User: The target is a bacterial threonyl-tRNA synthetase editing domain-containing protein.

Target sequence: MKLLTFYCDRFAYRTEAPSLEGVAPVALDEAVEGAVVAWFHLEAGDAERLGKVTTGAIKHLKWLARKWGTRRIVLHSFAHLAETTAPPEAALAFLERAESRLVKAGYEVHRTAFGHTHRLEMAVPGPSLAKVFKSL

Starting binder: DDDYLAIPLRFKSSDGSSLTIYIYKSEKGKLSKLILEDNYKDKDGKDKTDKTIFIFDKKTGELKEQKYEQ

In silico complex, binder last:
């Protein structure tokens, strides 16, 4: 799994269209203030180690959230960070597991609409911890 | 076996600043370089660009170096 994680003073997203065949259309038009925003790319081999990958992602996101003094986390699928991509069902399973565990740990979790294109707005402050790359 | 620009993405903010993401890949599709470019106006209204640069090992895909440029 590849993670490009931002801290955003503001992250806004609006659904444009489904991008996966057979996905039910979802309409979102939301903005989240002061959040750790994870752009994740699940790779082909990650489906067989999903538990380990999910735990590593959660640990990384909680660490960043603590550094920024926030409990807000946004999960966004961004399959442009690696040469291979896991099947969509693996990405959906990751989203469900990560959200469930983070909520249980006291985080406010948001996620963009999987399998859709979005219009995004991002306000990223200057400190280097606002832009972090992690390979799991 | 040189890297190429696979994706440029630009995200504007409501304050008129923007973030541009440049994704570079090797011929074999491995991530080679990631450039995050912040374009904004300073307190004097002058255009400024800050860059965060991630450099990857083309064979392993592992992060080798992270740089910040102003």
């Amino acid at each position: 799994m590849k993670l490009l994680t931002f801290y955003c003073d503001r992250f806004a997203y609006r659904t444009e269209a489904p991008s996966l065949e057979g996905v039910a259309p979802v309409a979102l038009d939301e903005a989240v203030e002061g959040a750790v925003v994870a752009w994740f790319h699940l790779e082909a081999g990650d489906a067989e180690r999903l538990g380990k990958v999910t735990t590593g992602a959660i640990k990384h996101l909680k660490w960043l959230a603590r550094k920024w003094g926030t409990r807000r986390i946004v999960l966004h699928s961004f399959a442009h960070l690696a040469e291979t991509t896991a099947p969509p069902e693996a990405a959906l399973a990751f989203l469900e597991r990560a959200e469930s565990r983070l909520v249980k740990a006291g985080y406010e979790v948001h996620r963009t609409a999987f399998g859709h294109t979005h219009r995004l707005e991002m306000a990223v402050p200057g400190p280097s911890l606002a832009k972090v790359f992690k390979s799991l | 076996d040189d890297d190429y620009l696979a994706i440029p993405l630009r995200f504007k903010s409501s304050d008129g600043s923007s973030l541009t993401i440049y994704i570079y890949k090797s011929e074999k599709g491995k991530l080679s370089k990631l450039i995050l470019e912040d374009n904004y106006k300073d307190k004097d209204g002058k255009d400024k660009t800050d860059k965060t640069i991630f450099i990857f090992d083309k064979k392993t895909g592992e992060l080798k170096e992270q740089k910040y440029e102003q």

Reply: The structures and changes in binding described here are all predictions, not measurements.

User: What does Lys25Tyr do to the binder?

Reply: Predicted affinity decreases. Lys25, on strand 2, only grazes target His80 and Ala82. Tyrosine hydrogen-bonds to the His80 backbone, but binder Ile7 loses its packing against that histidine, which may outweigh the gain. The starting binder remains the template.

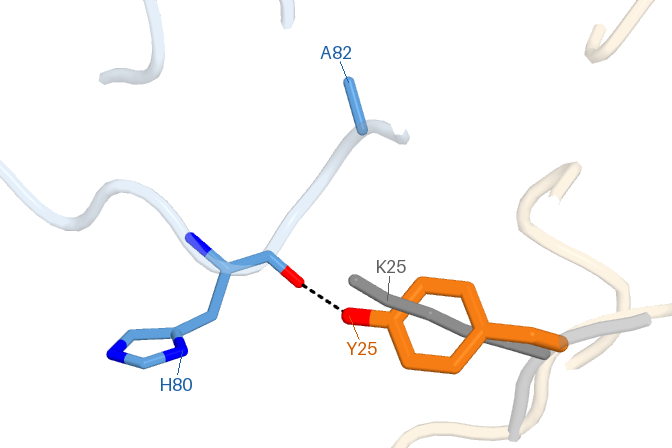
Lys25Tyr beside target His80 and Ala82, with the old side chain gray, the new one orange and target residues blue. These views use one predicted model apiece and draw its polar contacts as dashes; a bond that most other predictions lack is treated as absent in the text.

User: And Leu19Ile/Leu31Val?

Reply: Computed binding is about level, so neither edit is kept. On strand 2, Ile19 retains target Phe6 and Met122 and adds Val124. The shorter Val31, in a loop, holds target Leu81 but loses Phe133. The gain and loss may cancel.

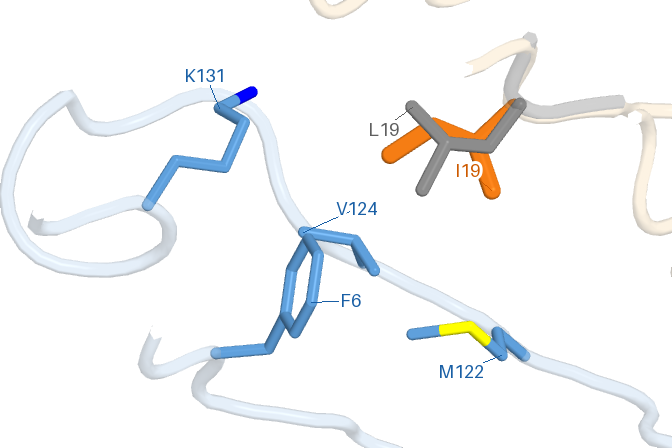
Leu19Ile with target Phe6, Met122, Val124 and Lys131.

User: How does Leu34Ile fare?

Reply: Predicted affinity increases, and this mutant becomes the template. Both side chains rest against target Phe133 from strand 3, while binder Leu9 gains contact with target Trp39. Beta-branched isoleucine suits a strand and may steady the sheet, though the local contacts show no clear cause.

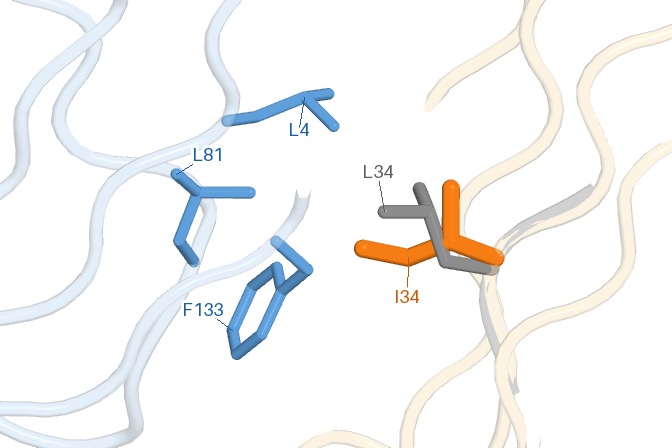
Leu34Ile among target Leu4, Leu81 and Phe133.

User: What about Ile7Phe/Ser14Arg?

Reply: The pair is expected to hurt. On strand 1, Phe7 keeps target His80 and also reaches Phe78. Loop residue Ser14 has no steady partner, whereas arginine brings its positive charge near target Arg10. Repulsion is plausible, but the bulkier ring could also be responsible.

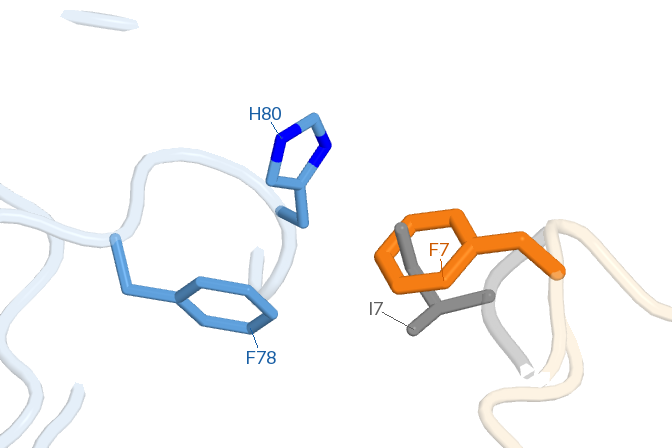
Ile7Phe next to target Phe78 and His80.

User: What happens with Leu9Ala/Ile23Val?

Reply: Computed binding goes down. Leu9 on strand 1 lies against target Trp39 and Phe78, and alanine reaches neither. On strand 2, Val23 gives up target Phe78 and only skims His80. Together the edits probably leave this aromatic patch poorly covered.

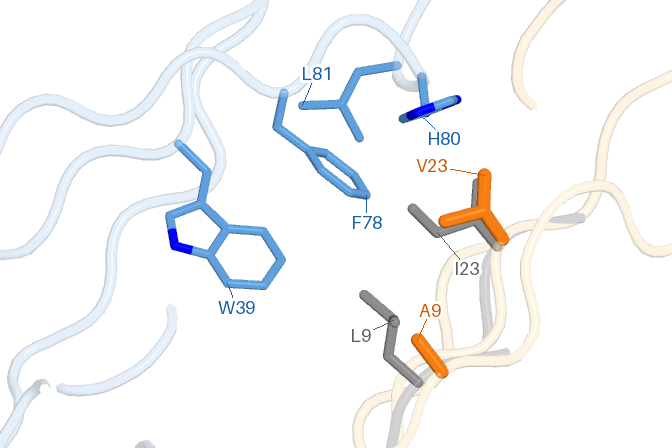
Leu9Ala/Ile23Val with target Trp39, Phe78, His80 and Leu81.

User: And Phe54Leu/Phe56Ala?

Reply: Predicted affinity decreases sharply, and the mutant cannot be placed reliably on the target. In the template, both strand 4 rings meet target Phe133, and Phe54 also meets Val132. Losing that aromatic cluster is a likely cause, although each edit's share is unknown.

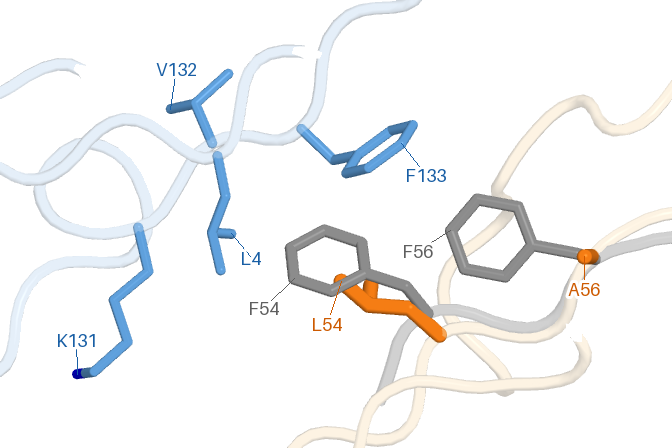
Phe54Leu/Phe56Ala laid onto the template's pose, near target Leu4, Lys131, Val132 and Phe133.

User: What comes of Phe11Ile/Phe54Trp?

Reply: Computed binding hardly moves, and the template stays. Ile11 on strand 1 keeps target Trp39, Leu120 and Met122 and adds Glu121. Trp54 holds target Phe133 and trades Val132 for Leu4 and Lys131. Losses elsewhere, including the salt bridge from binder Asp38 to target Lys131, may offset these gains.

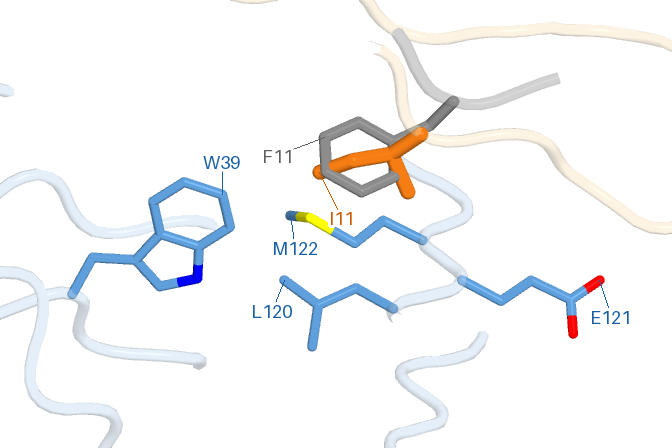
Phe11Ile facing target Trp39, Leu120, Glu121 and Met122.

User: How about Leu9Tyr/Lys25Phe?

Reply: These edits are expected to hurt badly. Tyr9 keeps target Phe78 and hydrogen-bonds to His80 but leaves Trp39. Phe25 settles against target Leu81 and Ala82, where lysine made little contact. Binder Ile7 again loses target His80, so the added rings may disturb the fit around that loop.

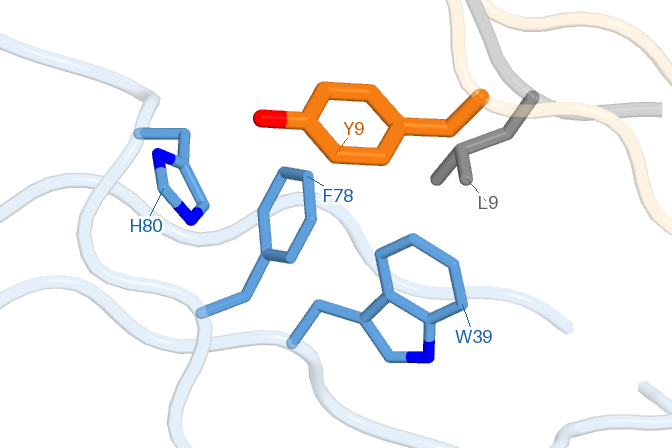
Leu9Tyr with target Trp39, Phe78 and His80.

User: What does Phe11Ile/Lys12Pro do?

Reply: Computed binding goes up, making this the new template. Ile11 again adds target Glu121 to the contacts phenylalanine makes. Lys12 has no lasting partner, but Pro12 forms a backbone-to-backbone hydrogen bond with target Met122. Lacking an amide hydrogen, proline must accept that bond through its carbonyl, and its ring may hold strand 1 in a shape suited to pairing.

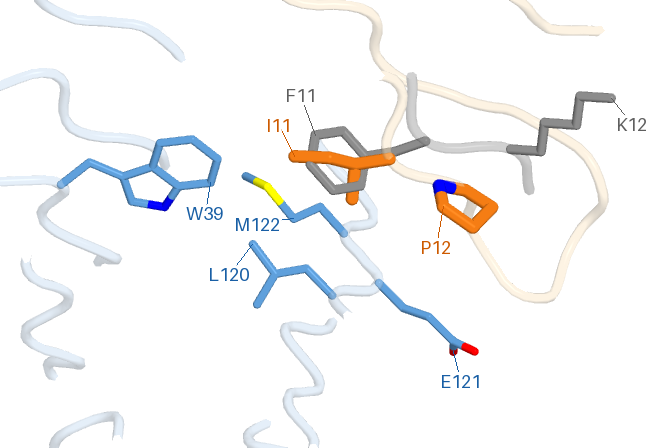
Phe11Ile/Lys12Pro alongside target Trp39, Leu120, Glu121 and Met122.

User: And Pro12Lys/Leu63Phe?

Reply: Predicted affinity decreases. Restoring lysine removes the backbone bond to target Met122, while loop position 63 touches target Phe133 with either side chain. The missing bond may matter, but binder Phe56 also loses target Phe133, so crowding by the new ring is possible too.

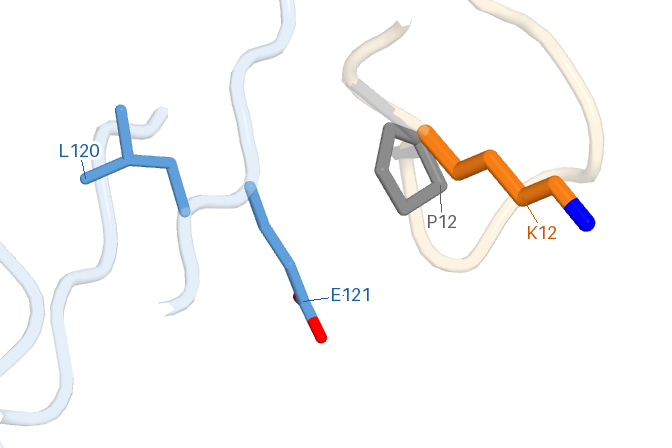
Pro12Lys near target Leu120 and Glu121.

User: What about Phe54Trp alone?

Reply: Computed binding is essentially unchanged, so Phe54 stays. Tryptophan keeps target Leu4 and Phe133 and swaps Val132 for Lys131, while binder Asp38 again loses its salt bridge. This mutant differs from the Phe11Ile/Phe54Trp mutant only at position 12, yet matches a better template, which points to proline as the source of that improvement.

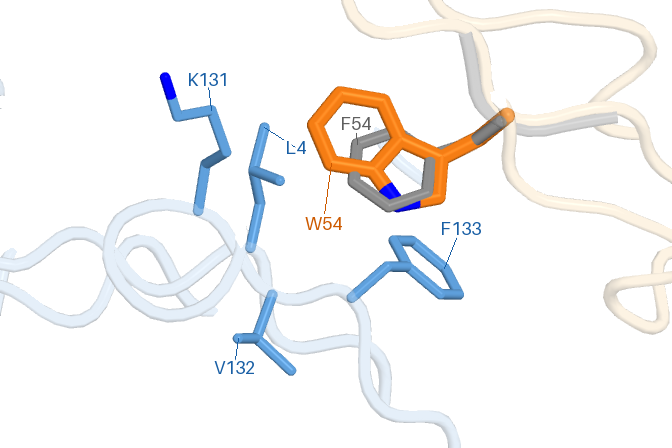
Phe54Trp among target Leu4, Lys131, Val132 and Phe133.

User: How does Ile23Ala/Lys25Arg turn out?

Reply: Computed binding goes down steeply. In this template Lys25 hydrogen-bonds to the backbone of target Ala82, and arginine adds a bond to that of His80. Ala23, however, no longer reaches target Phe78. An extra polar contact apparently cannot replace hydrophobic packing, though neither edit is isolated.

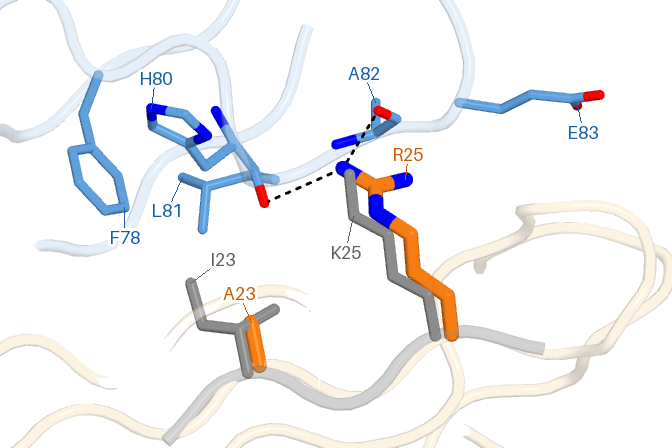
Ile23Ala/Lys25Arg by target Phe78 and His80 through Glu83.

User: And Asp38Glu?

Reply: It is expected to make little difference and is not kept. Both acids form a salt bridge from strand 3 to target Lys131. The longer glutamate also lies along that lysine, without evident benefit.

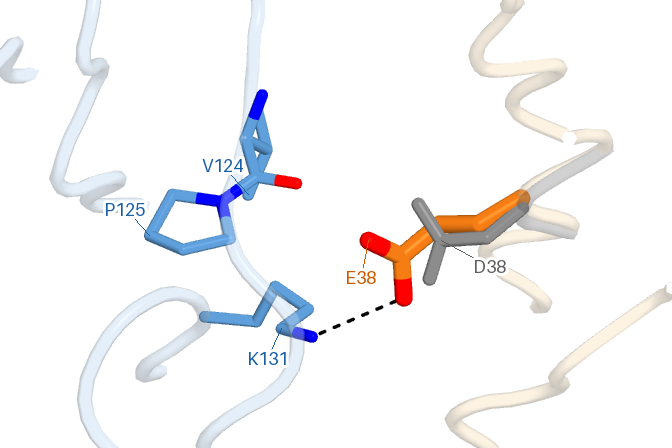
Asp38Glu with target Val124, Pro125 and Lys131.

User: What follows from Leu19Gln/Ile23Ser?

Reply: Predicted affinity decreases. Gln19 lets go of target Phe6 and Met122, and Ser23 of Phe78. Binder Ser14 gains hydrogen bonds to target Arg10 and Glu121, but these seem not to compensate for turning the hydrophobic face of strand 2 polar.

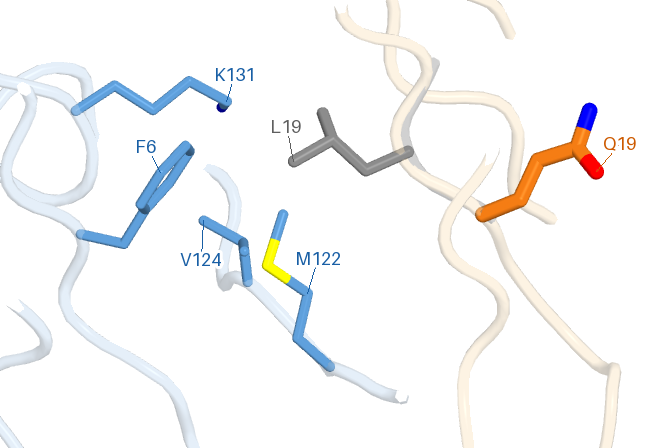
Leu19Gln opposite target Phe6, Met122, Val124 and Lys131.

User: What does Glu62Arg do?

Reply: Computed binding holds about steady, leaving the template as it is. The loop glutamate has a salt bridge with target Lys2 and a hydrogen bond to Ser135, and arginine loses both. Perhaps competition from water makes them worth little.

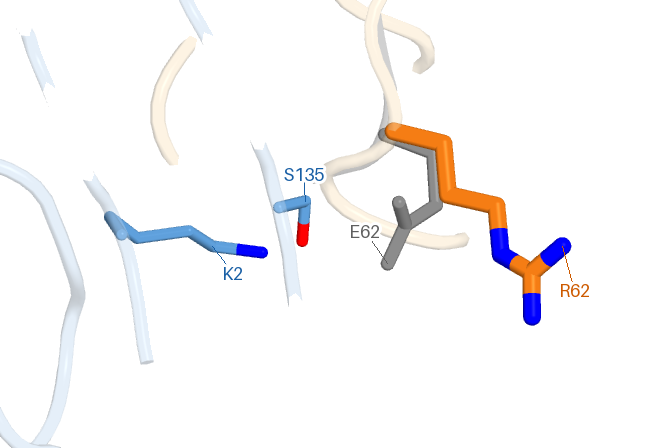
Glu62Arg near target Lys2 and Ser135.

User: And Leu36Arg?

Reply: This edit is expected to hurt severely, and no dependable bound arrangement emerges. Leu36 on strand 3 nestles against target Leu4, Phe6 and Lys131. Arginine would probably bury a charge among nonpolar groups, right beside a positive lysine.

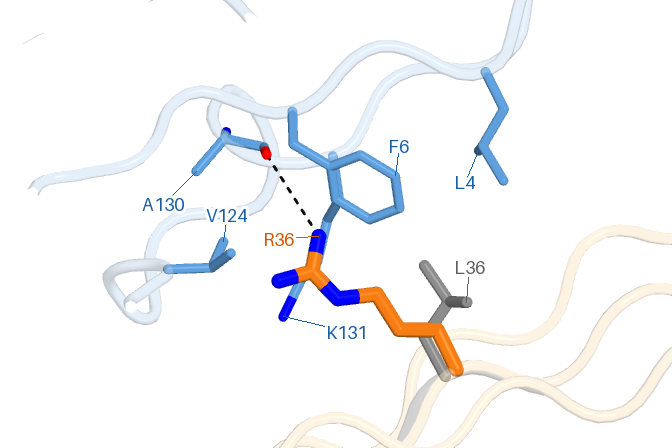
Leu36Arg with target Leu4, Phe6, Val124, Ala130 and Lys131.

User: How about Leu19Tyr/Phe56Met?

Reply: There is a large decrease in predicted affinity. Tyr19 keeps target Phe6 and Met122 and adds Val124, but Met56 loses Phe133. Binder Lys30 and Asp38 also lose their salt bridges to target Glu83 and Lys131. The missing ring, the tyrosine's bulk or both could be responsible.

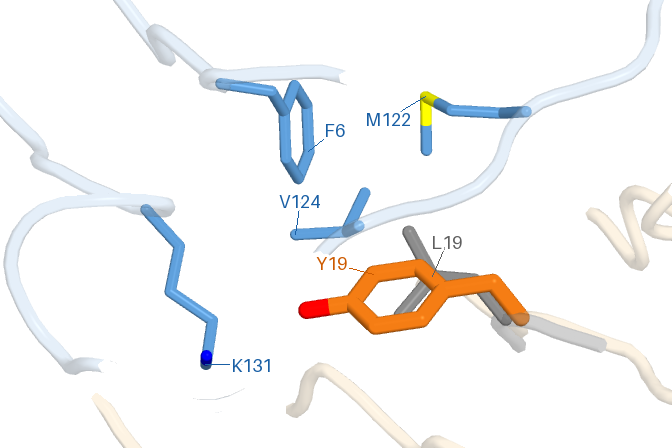
Leu19Tyr beside target Phe6, Met122, Val124 and Lys131.

User: What happens with Lys28Arg?

Reply: Predicted affinity stays much the same, and lysine is retained. Either side chain merely brushes target Glu83 from a loop, consistent with a peripheral position.

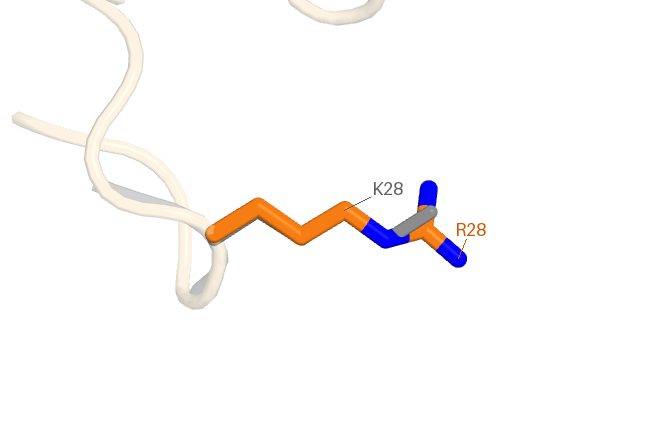
Lys28Arg, with no target residue close enough to draw.

User: And Leu9Ile/Ile11Asn?

Reply: Computed binding goes down a long way. Ile9 keeps target Trp39 and takes over Leu120, Glu121 and Met122 from position 11, where asparagine finds no stable partner. Binder Pro12 loses its backbone bond. Strand 1 appears to slip by two residues, possibly to avoid burying the polar asparagine.

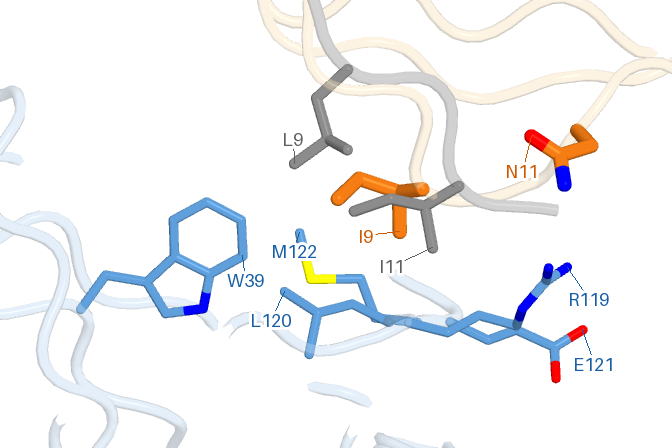
Leu9Ile/Ile11Asn, with the old binder laid onto the new pose, near target Trp39 and Arg119 through Met122.

User: Which design is best overall?

Reply: The template carrying Phe11Ile/Lys12Pro/Leu34Ile. Its predicted affinity is far above that of the starting binder, and its interface is modelled with confidence.

Final binder: DDDYLAIPLRIPSSDGSSLTIYIYKSEKGKLSKIILEDNYKDKDGKDKTDKTIFIFDKKTGELKEQKYEQ

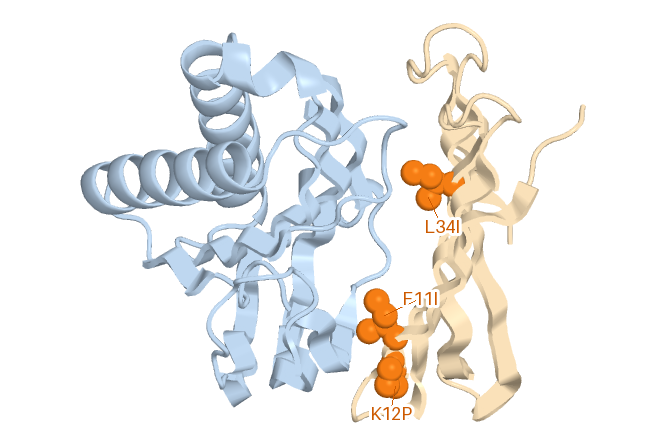
The whole final complex, with the target pale blue, the binder pale orange and side chains that differ from the start as orange spheres.

User: What does this target want from a binder?

Reply: The predictions favor a sheet with a closely fitted hydrophobic face. Medium-sized aliphatic residues at binder positions 7, 9, 11, 19, 21 and 23 cover target Phe6, Trp39, Phe78, His80, Leu120 and Met122, while binder Pro12 pairs with the Met122 backbone. Target Phe133 is best surrounded by binder Ile34 and aromatic rings at 54 and 56, with Leu31 and Leu63 alongside. Binder Leu36 supplies a nonpolar contact with target Leu4 and Phe6, and either acid at 38 suits target Lys131.

They disfavor a positive charge at binder position 36 and an aromatic ring at 25. Combined edits also argue against shrinking 9, 23, 54 or 56, or making 11, 19 or 23 polar. Loop positions 28 and 62 tolerate arginine, and extra contacts offer little predicted benefit when they displace existing packing.